Interviewer: The target is the transcription elongation factor GreA/GreB C-terminal domain-containing protein from Devosia: MITSARPLLSRRDHAILTGIATQGGLGSPAYFRQLLEKLQNALVLEVEAIEPELATLGSLVRYRVNGGRAREHLLCLSPQHTDRQQGLSIKSHRGLALLGMAEGQIFAAPASDPEHPEAVELEMVLFQPEADGALVRCDYDRLQRHGT

The starting antibody Fv, numbered sequentially along each chain, is: VH: QVQLVQSGGEVKKPGASVKVSCKASGYDFKKLSLSWVRQAPGQGLEWMGWIVLRKGSTNYEQKFQGRVTMTTDTSTGTAYMELRSLTSDDTAVYYCARWILGSGLFYPTAGLDVWGQGTTVTVSS VL: DIQLTQSPDSLAVSLGERATINCKSSQSLLIEGTPKNNLAWYQQKPGQPPKLLIYWASYRASGVPDRFSGSGSGTDFTLTISSLQAEDVAVYYCQQNNILSITFGGGTKVDIK

In silico complex, binder last:
């Protein structure tokens, strides 16, 4: 079943997606439309409000595509940091779809063939940085001034 | 504050299994994420895997995949690491260690800030 | 896999002198979207568990003397002991954690010359 539930994004994850949208380097027009739609519809959460069942950047997720086999990937920005285990980039249709989903939700993601969208189902968040690891203080104002 | 207390040392024969316990106190057990790390005599530190205590989710180092099982007992606040098919190469001190839990908006994986005292496992014929 | 190479394997330093330990990663340890690097340093004395000294390459853990400092970014990192004390004789390890794996360096033994 495909759902239209609002994406829930941490302030960090929203800012990262906004950066992708404004700095260029977009893949396909379908990816760009998916990205803008997610940003338009998202509810932005402070880290304290993030439930453990939410897929965030750095989450290890178990998911299915079109009801197929279970897959387990780390949601990441760049796959080079996950050479030992497969990372799923949020710059892909599937990674973008999963970011901001809660367990049990299904999202219709554009595929490379626009006539055959994929039903992406988040089955479980196996590890969420905010709940299960040391949370990194994210001060985007300081990061912008220092890191740029 | 947070303490990790491990079970006592064990002597095992090759082919046996060992199950090391790690009891957490001074923190909400469900919010802990633990790594298991071992150290053979005179050697460096070797990561074995982690367990997320909230979900019981595990991730094992490839070397130990198929031989290690990490579990929890939430009623006692205790984590376990079981290593099967022991050989003399498994003689080591085994540690459980907590990932840093910060307050506020911290990114994950700053380091392992609380360590158990270690459990010596000796495998000899 | 991310490999961490420490150098030197051992070093002897006179009391009060500077000790410098290097750690090189096979891949960048920069945490995506931040200026922070996911590298930690540990001190281990005989018969004791490791003690966390430094996290995020340069942040001292609670209770760690200010003579310990970390620096570096990307793939090259340094632990410095500005004025070596007798209680600093130990083995030092660097460590990365990219969530899916934890890797330790091979260790550097620090002794009094």
């Amino acid at each position: 079943m495909i759902t239209s539930a609002r994406p829930l994004l941490s302030r960090r994850d929203h800012a990262i997606l906004t950066g992708i949208a404004t700095q260029g380097g977009l893949g396909s027009p379908a990816y760009f439309r998916q990205l803008l739609e997610k940003l338009q519809n998202a509810l932005v959460l402070e880290v304290e409000a993030i439930e453990p069942e939410l897929a965030t950047l750095g989450s290890l997720v178990r998911y299915r595509v079109n009801g197929g086999r279970a897959r387990e990937h780390l949601l990441c920005l760049s796959p080079q940091h996950t050479d030992r285990q497969q990372g799923l980039s949020i710059k892909s249709h599937r990674g973008l779809a999963l970011l901001g989903m809660a367990e049990g939700q299904i999202f219709a993601a554009p595929a490379s063939d626009p006539e055959h969208p994929e039903a992406v189902e988040l089955e479980m968040v196996l590890f969420q940085p905010e709940a299960d690891g040391a949370l990194v203080r994210c001060d985007y104002d300081r990061l912008q001034r220092h890191g740029t | 504050q947070v303490q990790l207390v491990q079970s006592g040392g064990e002597v095992k024969k090759p082919g046996a299994s060992v199950k090391v316990s790690c009891k957490a106190s001074g923190y909400d057990f469900k919010k802990l994420s633990l790594s298991w790390v071992r150290q053979a005599p005179g050697q460096g530190l070797e990561w074995m895997g982690w367990i997320v205590l909230r979900k019981g989710s595990t991730n094992y180092e490839q070397k130990f995949q198929g031989r290690v099982t990490m579990t929890t007992d939430t009623s006692t606040g205790t984590a376990y690491m079981e290593l099967r098919s022991l050989t003399s190469d498994d003689t080591a001190v085994y540690y459980c260690a907590r990932w840093i839990l910060g307050s506020g908006l911290f990114y994950p994986t700053a380091g392992l800030d609380v360590w158990g005292q270690g459990t010596t496992v000796t495998v000899s014929s | 896999d991310i490999q961490l190479t420490q150098s030197p394997d051992s070093l002897a330093v006179s009391l009060g002198e500077r000790a410098t330990i290097n750690c090189k990663s096979s891949q960048s340890l920069l945490i995506e979207g931040t200026p922070k690097n996911n590298l930690a340093w540990y001190q281990q004395k005989p018969g004791q568990p490791p003690k966390l000294l430094i996290y995020w390459a340069s942040y001292r853990a609670s209770g760690v003397p200010d003579r310990f400092s970390g620096s570096g970014s990307g793939t090259d990192f340094t632990l410095t002991i500005s004025s070596l004390q007798a209680e600093d004789v130990a083995v030092y390890y660097c460590q990365q954690n990219n969530i899916l794996s934890i890797t330790f360096g091979g260790g550097t033994k620090v002794d009094i010359k």

Designer: All structures and mutation effects here come from computational predictions, not measurements.

Interviewer: VH Leu101, in CDR-H3, grazes target Gly133 and Ala134. Would L101A give me a better binder?

Designer: No, an equivalent one is predicted, so leucine stays. Alanine makes no steady contact, suggesting that the light touch contributes little at this stage.

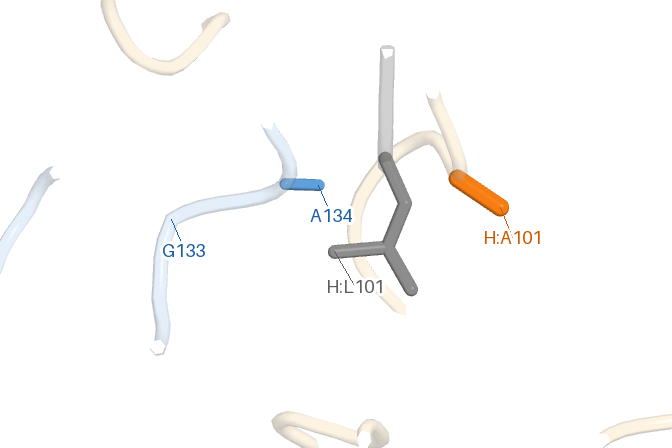
VH L101A is shown with the old side chain gray, the new one orange, and target Gly133 and Ala134 blue. Each close-up shows one of several predicted models, with close polar atoms joined by dashes; a bond that most other predictions lack is treated as absent in the text.

Interviewer: VL Glu32, in CDR-L1, rests against target Ser78. Does E32Q give the target a stronger partner?

Designer: No, a weaker one is expected. The variant cannot be placed confidently, so its contacts are unknown. Glutamine is similar in size but neutral, which hints that the negative charge matters.

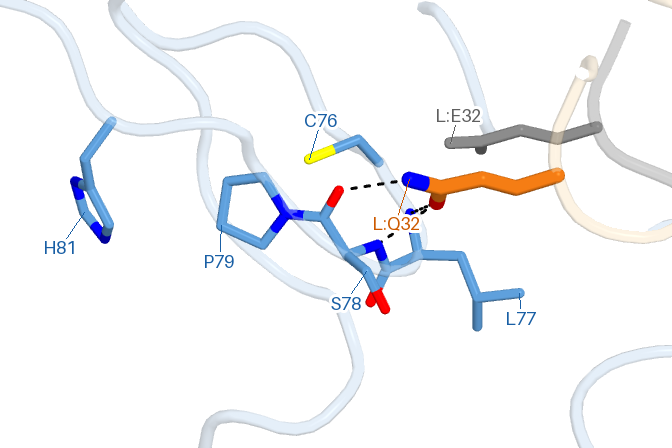
VL E32Q is shown near target Leu77, Ser78 and His81.

Interviewer: With VL E32R at that same Ser78 contact, is binding tighter or looser?

Designer: Far looser in the prediction, again without a reliable pose. Target Lys91 is nearby, which may explain why reversing the charge costs more than removing it. Glutamate stays.

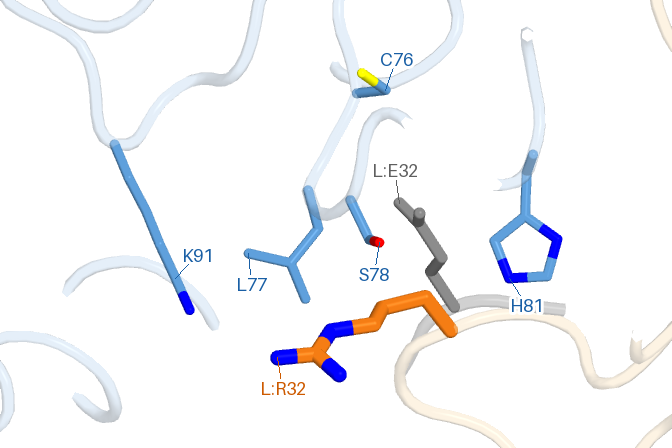
VL E32R is laid onto the earlier pose near target Ser78 and Lys91.

Interviewer: VH Ile100, in CDR-H3, just brushes target Ala134. Should I100V keep, gain or lose binding?

Designer: It is predicted to gain, and becomes the working design. Valine settles against target Val136, while VH Leu105 gains contact with target Arg12. The shorter branched side chain may let the loop sit more snugly.

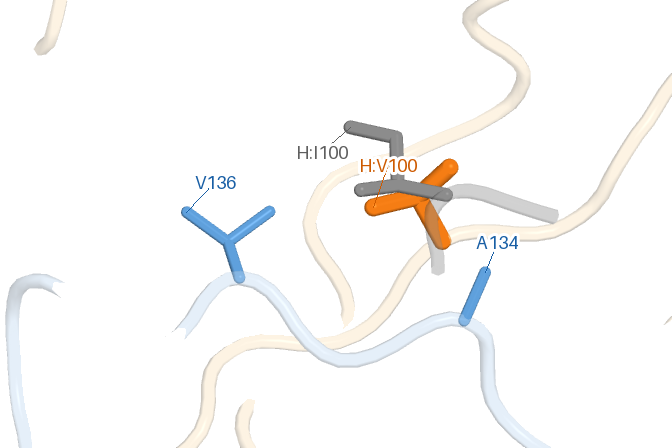
VH I100V is shown with target Ala134 and Val136.

Interviewer: VH Gly104, in the same loop, has no steady target contact. Would G104S improve on the working design?

Designer: No, it is modelled as a worse binder. Serine skims target Val47 and Glu48, the pose shifts, and VH Tyr107 leaves target Glu130. The loop may need glycine's backbone freedom, and glycine stays.

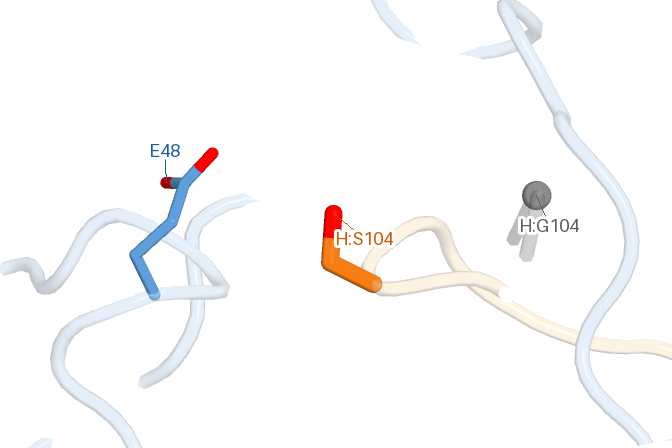
VH G104S is shown near target Glu48, with the old binder laid onto the new pose.

Interviewer: VH Leu32, in CDR-H1, lightly touches target Asp132, and VH Gly102 grazes target Leu135 and Val136. Does L32I+G102V make a stronger partner?

Designer: No, a weaker one is predicted, so both are dropped. VH Ile32 still only brushes target Asp132. VH Val102 packs against target Val136, but the pose moves and VH Tyr107 loses target Arg12 and Glu130. Those losses may outweigh the gain, though neither mutation can be blamed alone.

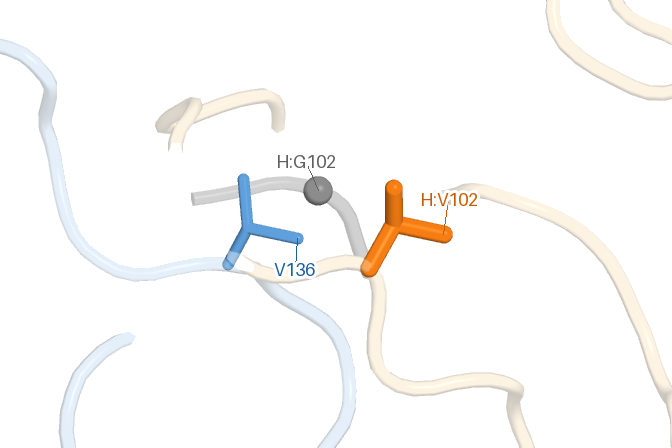
VH G102V is shown beside target Val136, with the old binder laid onto the new pose.

Interviewer: VH Ser33, in CDR-H1, hydrogen-bonds to the backbone of target Asp132. Does the S33T variant bind more tightly or more loosely?

Designer: More tightly, by prediction, and it becomes the working design. Threonine keeps that bond, adds a backbone-to-backbone bond with the same residue, and meets target Phe127. Its extra methyl probably supplies nonpolar contact while the hydroxyl does its old job.

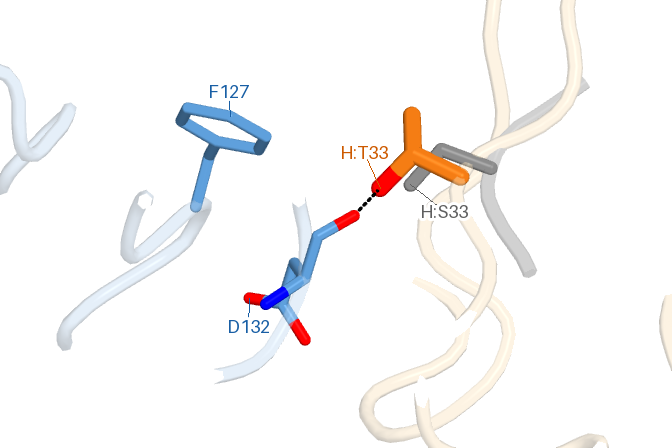
VH S33T is shown with target Phe127 and Asp132.

Interviewer: VH Thr109, in CDR-H3, makes no lasting target contact. Is T109I expected to keep, gain or lose binding?

Designer: It is expected to keep it, and the working design is unchanged. Isoleucine doesn't engage the target either, which fits the lack of effect.

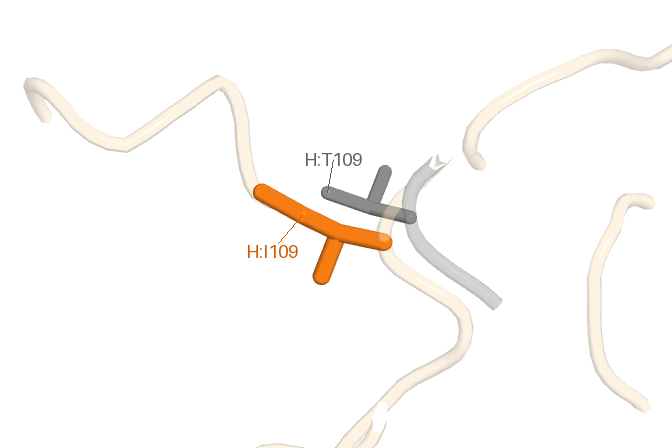
VH T109I is shown with no target residue close enough to draw.

Interviewer: VH Gly102 skims target Leu135, Val136 and Cys138, while VL Asn37, in CDR-L1, has no steady contact. Would VH G102F + VL N37S give me a better binder?

Designer: Yes, a better one is predicted, and both carry forward. Phenylalanine lies against target Val136, while the serine stays unengaged. Backbone hydrogen bonds form from VH Lys31 to target Gly133 and from VH Trp99 to target Ala134, which VH Val100 also contacts. Meanwhile VH Phe106 loses target Ile16 and Leu77, and VH Tyr107 loses target Arg12. A closer grip on the target's 133–136 loop may outweigh that, but the mutations' shares can't be separated.

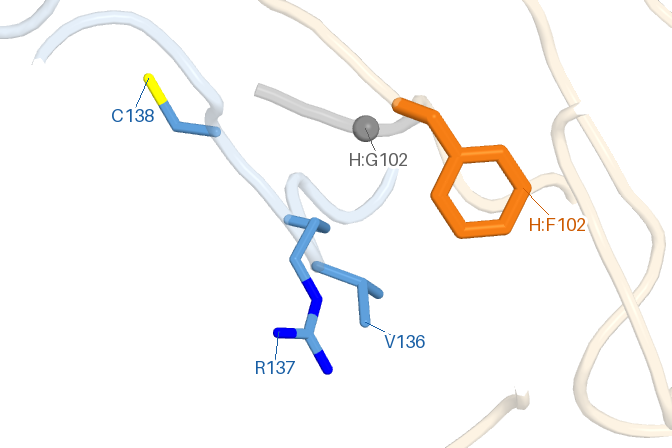
VH G102F is shown with target Val136, Arg137 and Cys138.

Interviewer: VH Thr109 still has no steady contact. Does T109I make this working design a stronger partner?

Designer: No, a far weaker one is predicted, so threonine stays. Isoleucine remains off the target, yet those new backbone bonds disappear, as does a bond from VH Arg54 to the backbone of target Val125. Threonine may support the loop's present shape. A mutation tolerated in one background can be costly in another.

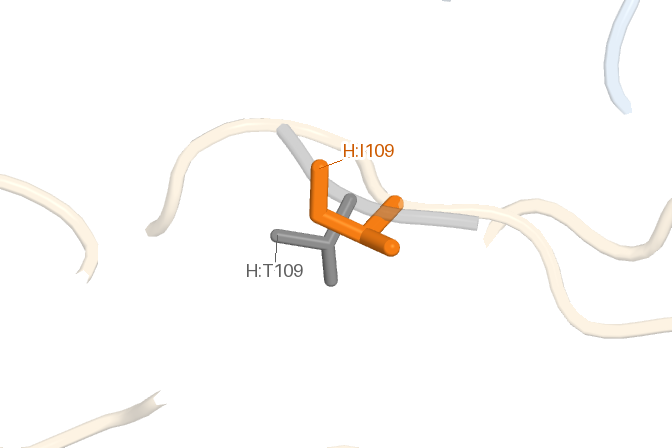
VH T109I is shown in this background, with no target residue near enough to draw.

Interviewer: VH Ser57, in CDR-H2, touches target Leu126 and hydrogen-bonds to its backbone. VH Trp99 rests on target Phe127, besides bonding to target Ala134. Does S57T+W99M bind more tightly or more loosely?

Designer: More tightly, as modelled, and both join the working design. Threonine preserves serine's contacts, and methionine keeps target Phe127 but not the backbone bond. VH Leu101 now reaches target Phe127 and bonds to the backbone of target Gly133, while VL Tyr55 meets target Cys138. Some contacts go, including VH Tyr27 with target Ala134 and VH Lys31 with target Gly133. Flexible methionine might make room for the leucine, but neither mutation is tested alone.

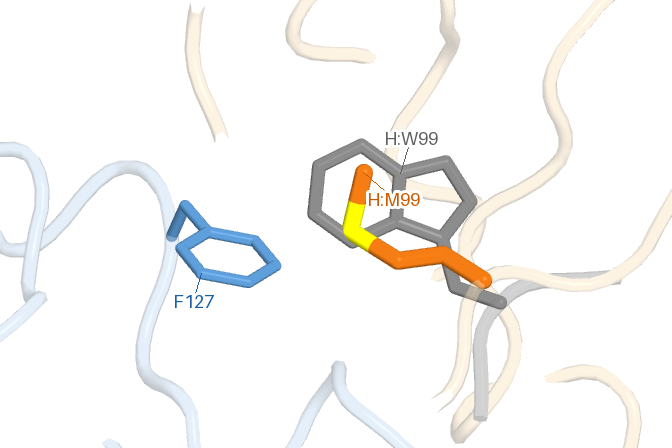
VH W99M is shown with target Phe127.

Interviewer: VH Pro108, in CDR-H3, sits against target Arg12 and Pro129. Should P108V keep, gain or lose binding?

Designer: A large loss is predicted, so proline stays. Valine only grazes target Arg12 and Leu57. VH Tyr107 loses target Leu57 and Gly58, and VH Leu101 its bond to target Gly133, although VH Trp50 gains target Leu60 and Phe127. Proline's ring probably holds the loop in shape.

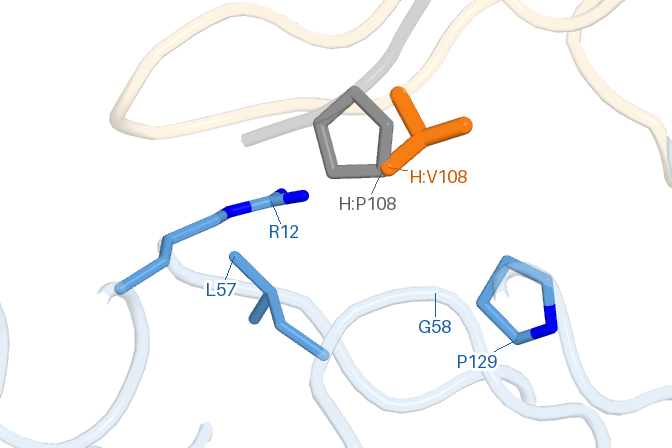
VH P108V is shown with target Arg12, Leu57, Gly58 and Pro129.

Interviewer: VH Val52, in CDR-H2, contacts target Phe127 and Asp132, and VH Met99 shares that phenylalanine. Would V52L+M99S give me a better binder?

Designer: No, a far worse one is predicted, and neither is kept. There is no trustworthy pose to explain it. Enlarging one side chain while making the other small and polar could spoil the fit around the ring.

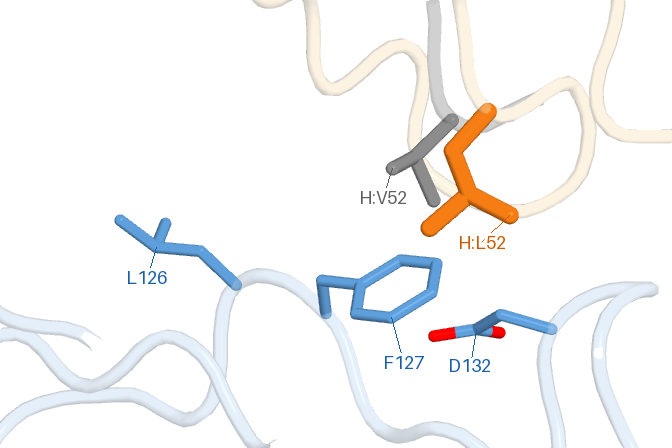
VH V52L is shown with target Leu126, Phe127 and Asp132.

Interviewer: VH Tyr107, in CDR-H3, lies across target Leu57, Gly58, Cys76 and Leu77. Does Y107D make a stronger partner?

Designer: No, an equivalent one is computed, so tyrosine stays. Aspartate still touches target Cys76 and Leu77, and hydrogen-bonds to the target backbone at Leu77 and Ser78. Nearby contacts rearrange too, but polar bonds seem to compensate for the lost aromatic surface.

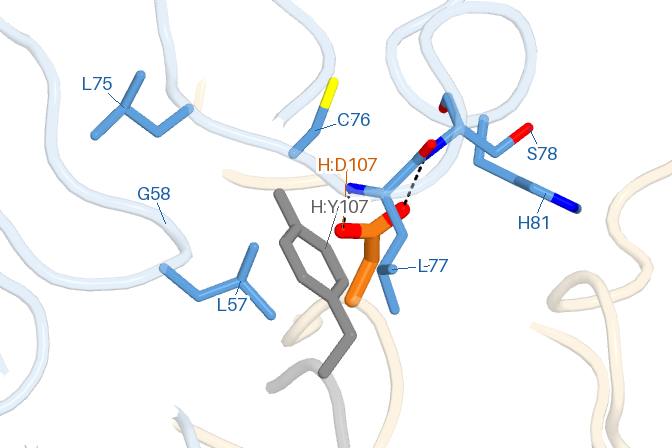
VH Y107D is shown with target Leu57, Cys76, Leu77 and Ser78.

Interviewer: Starting from those same VH Val52 and Tyr107 contacts, does V52L+Y107I bind more tightly or more loosely?

Designer: Far more loosely, by prediction, so both are dropped. Leucine keeps target Asp132 but loses Phe127, and isoleucine keeps target Leu57 and Cys76 but loses Gly58 and Leu77. VH Ser103 also loses its backbone bond with target Val136. Both designs containing V52L fare very poorly, which casts suspicion on it without isolating it.

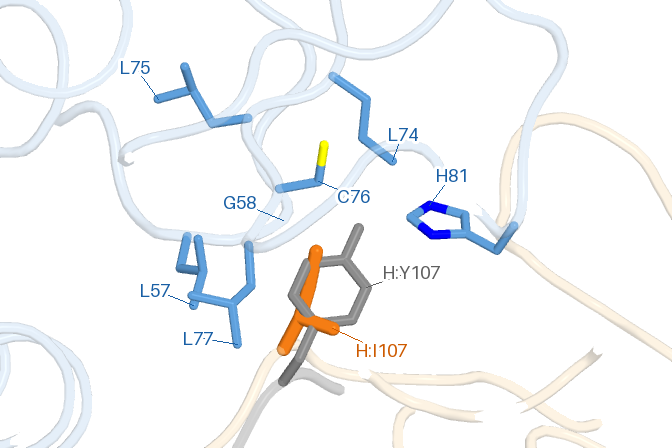
VH Y107I is shown with target Leu57, Gly58, Cys76 and Leu77.

Interviewer: Which design is best overall?

Designer: The one with VH S33T+S57T+W99M+I100V+G102F and VL N37S. Its interface is confidently modelled, and it is predicted to bind far better than the start: VH: QVQLVQSGGEVKKPGASVKVSCKASGYDFKKLTLSWVRQAPGQGLEWMGWIVLRKGTTNYEQKFQGRVTMTTDTSTGTAYMELRSLTSDDTAVYYCARMVLFSGLFYPTAGLDVWGQGTTVTVSS VL: DIQLTQSPDSLAVSLGERATINCKSSQSLLIEGTPKSNLAWYQQKPGQPPKLLIYWASYRASGVPDRFSGSGSGTDFTLTISSLQAEDVAVYYCQQNNILSITFGGGTKVDIK

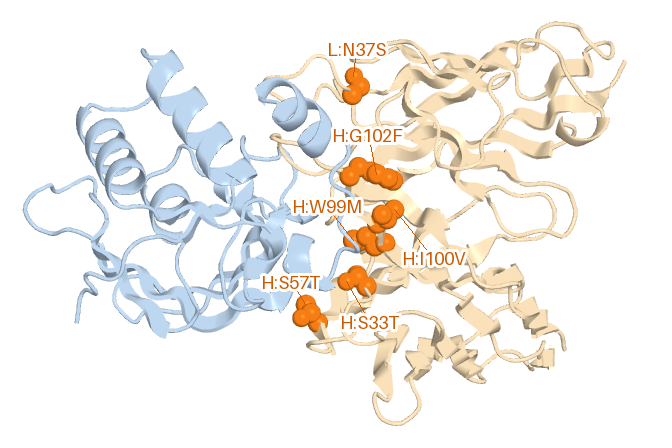
The final complex is shown with the target pale blue, the binder pale orange and the mutated side chains as orange spheres.

Interviewer: What does this target want from a binder?

Designer: The predictions favor close nonpolar packing around target Phe127, here from VH Thr33, Val52, Met99 and Leu101 and VL Ile99. They also favor a CDR-H3 that follows the target's 133–138 loop, with backbone bonds from VH Leu101 and Ser103 and hydrophobic contact from VH Val100 and Phe102. Small hydroxyl side chains at VH 33 and 57 bond to the target backbone, while VH 107 accepts tyrosine or aspartate.

Complementary charges complete the modelled interface: VH Arg54 and Lys55 pair with target Asp132 and Glu103, and VL Glu32 and Lys36 with target Lys91 and Asp139.

The predictions argue against neutralizing or reversing the charge of VL Glu32 and, less certainly, enlarging VH Val52. They also favor keeping VH Gly104, Pro108 and Thr109, which probably shape the loop whether or not they touch the target.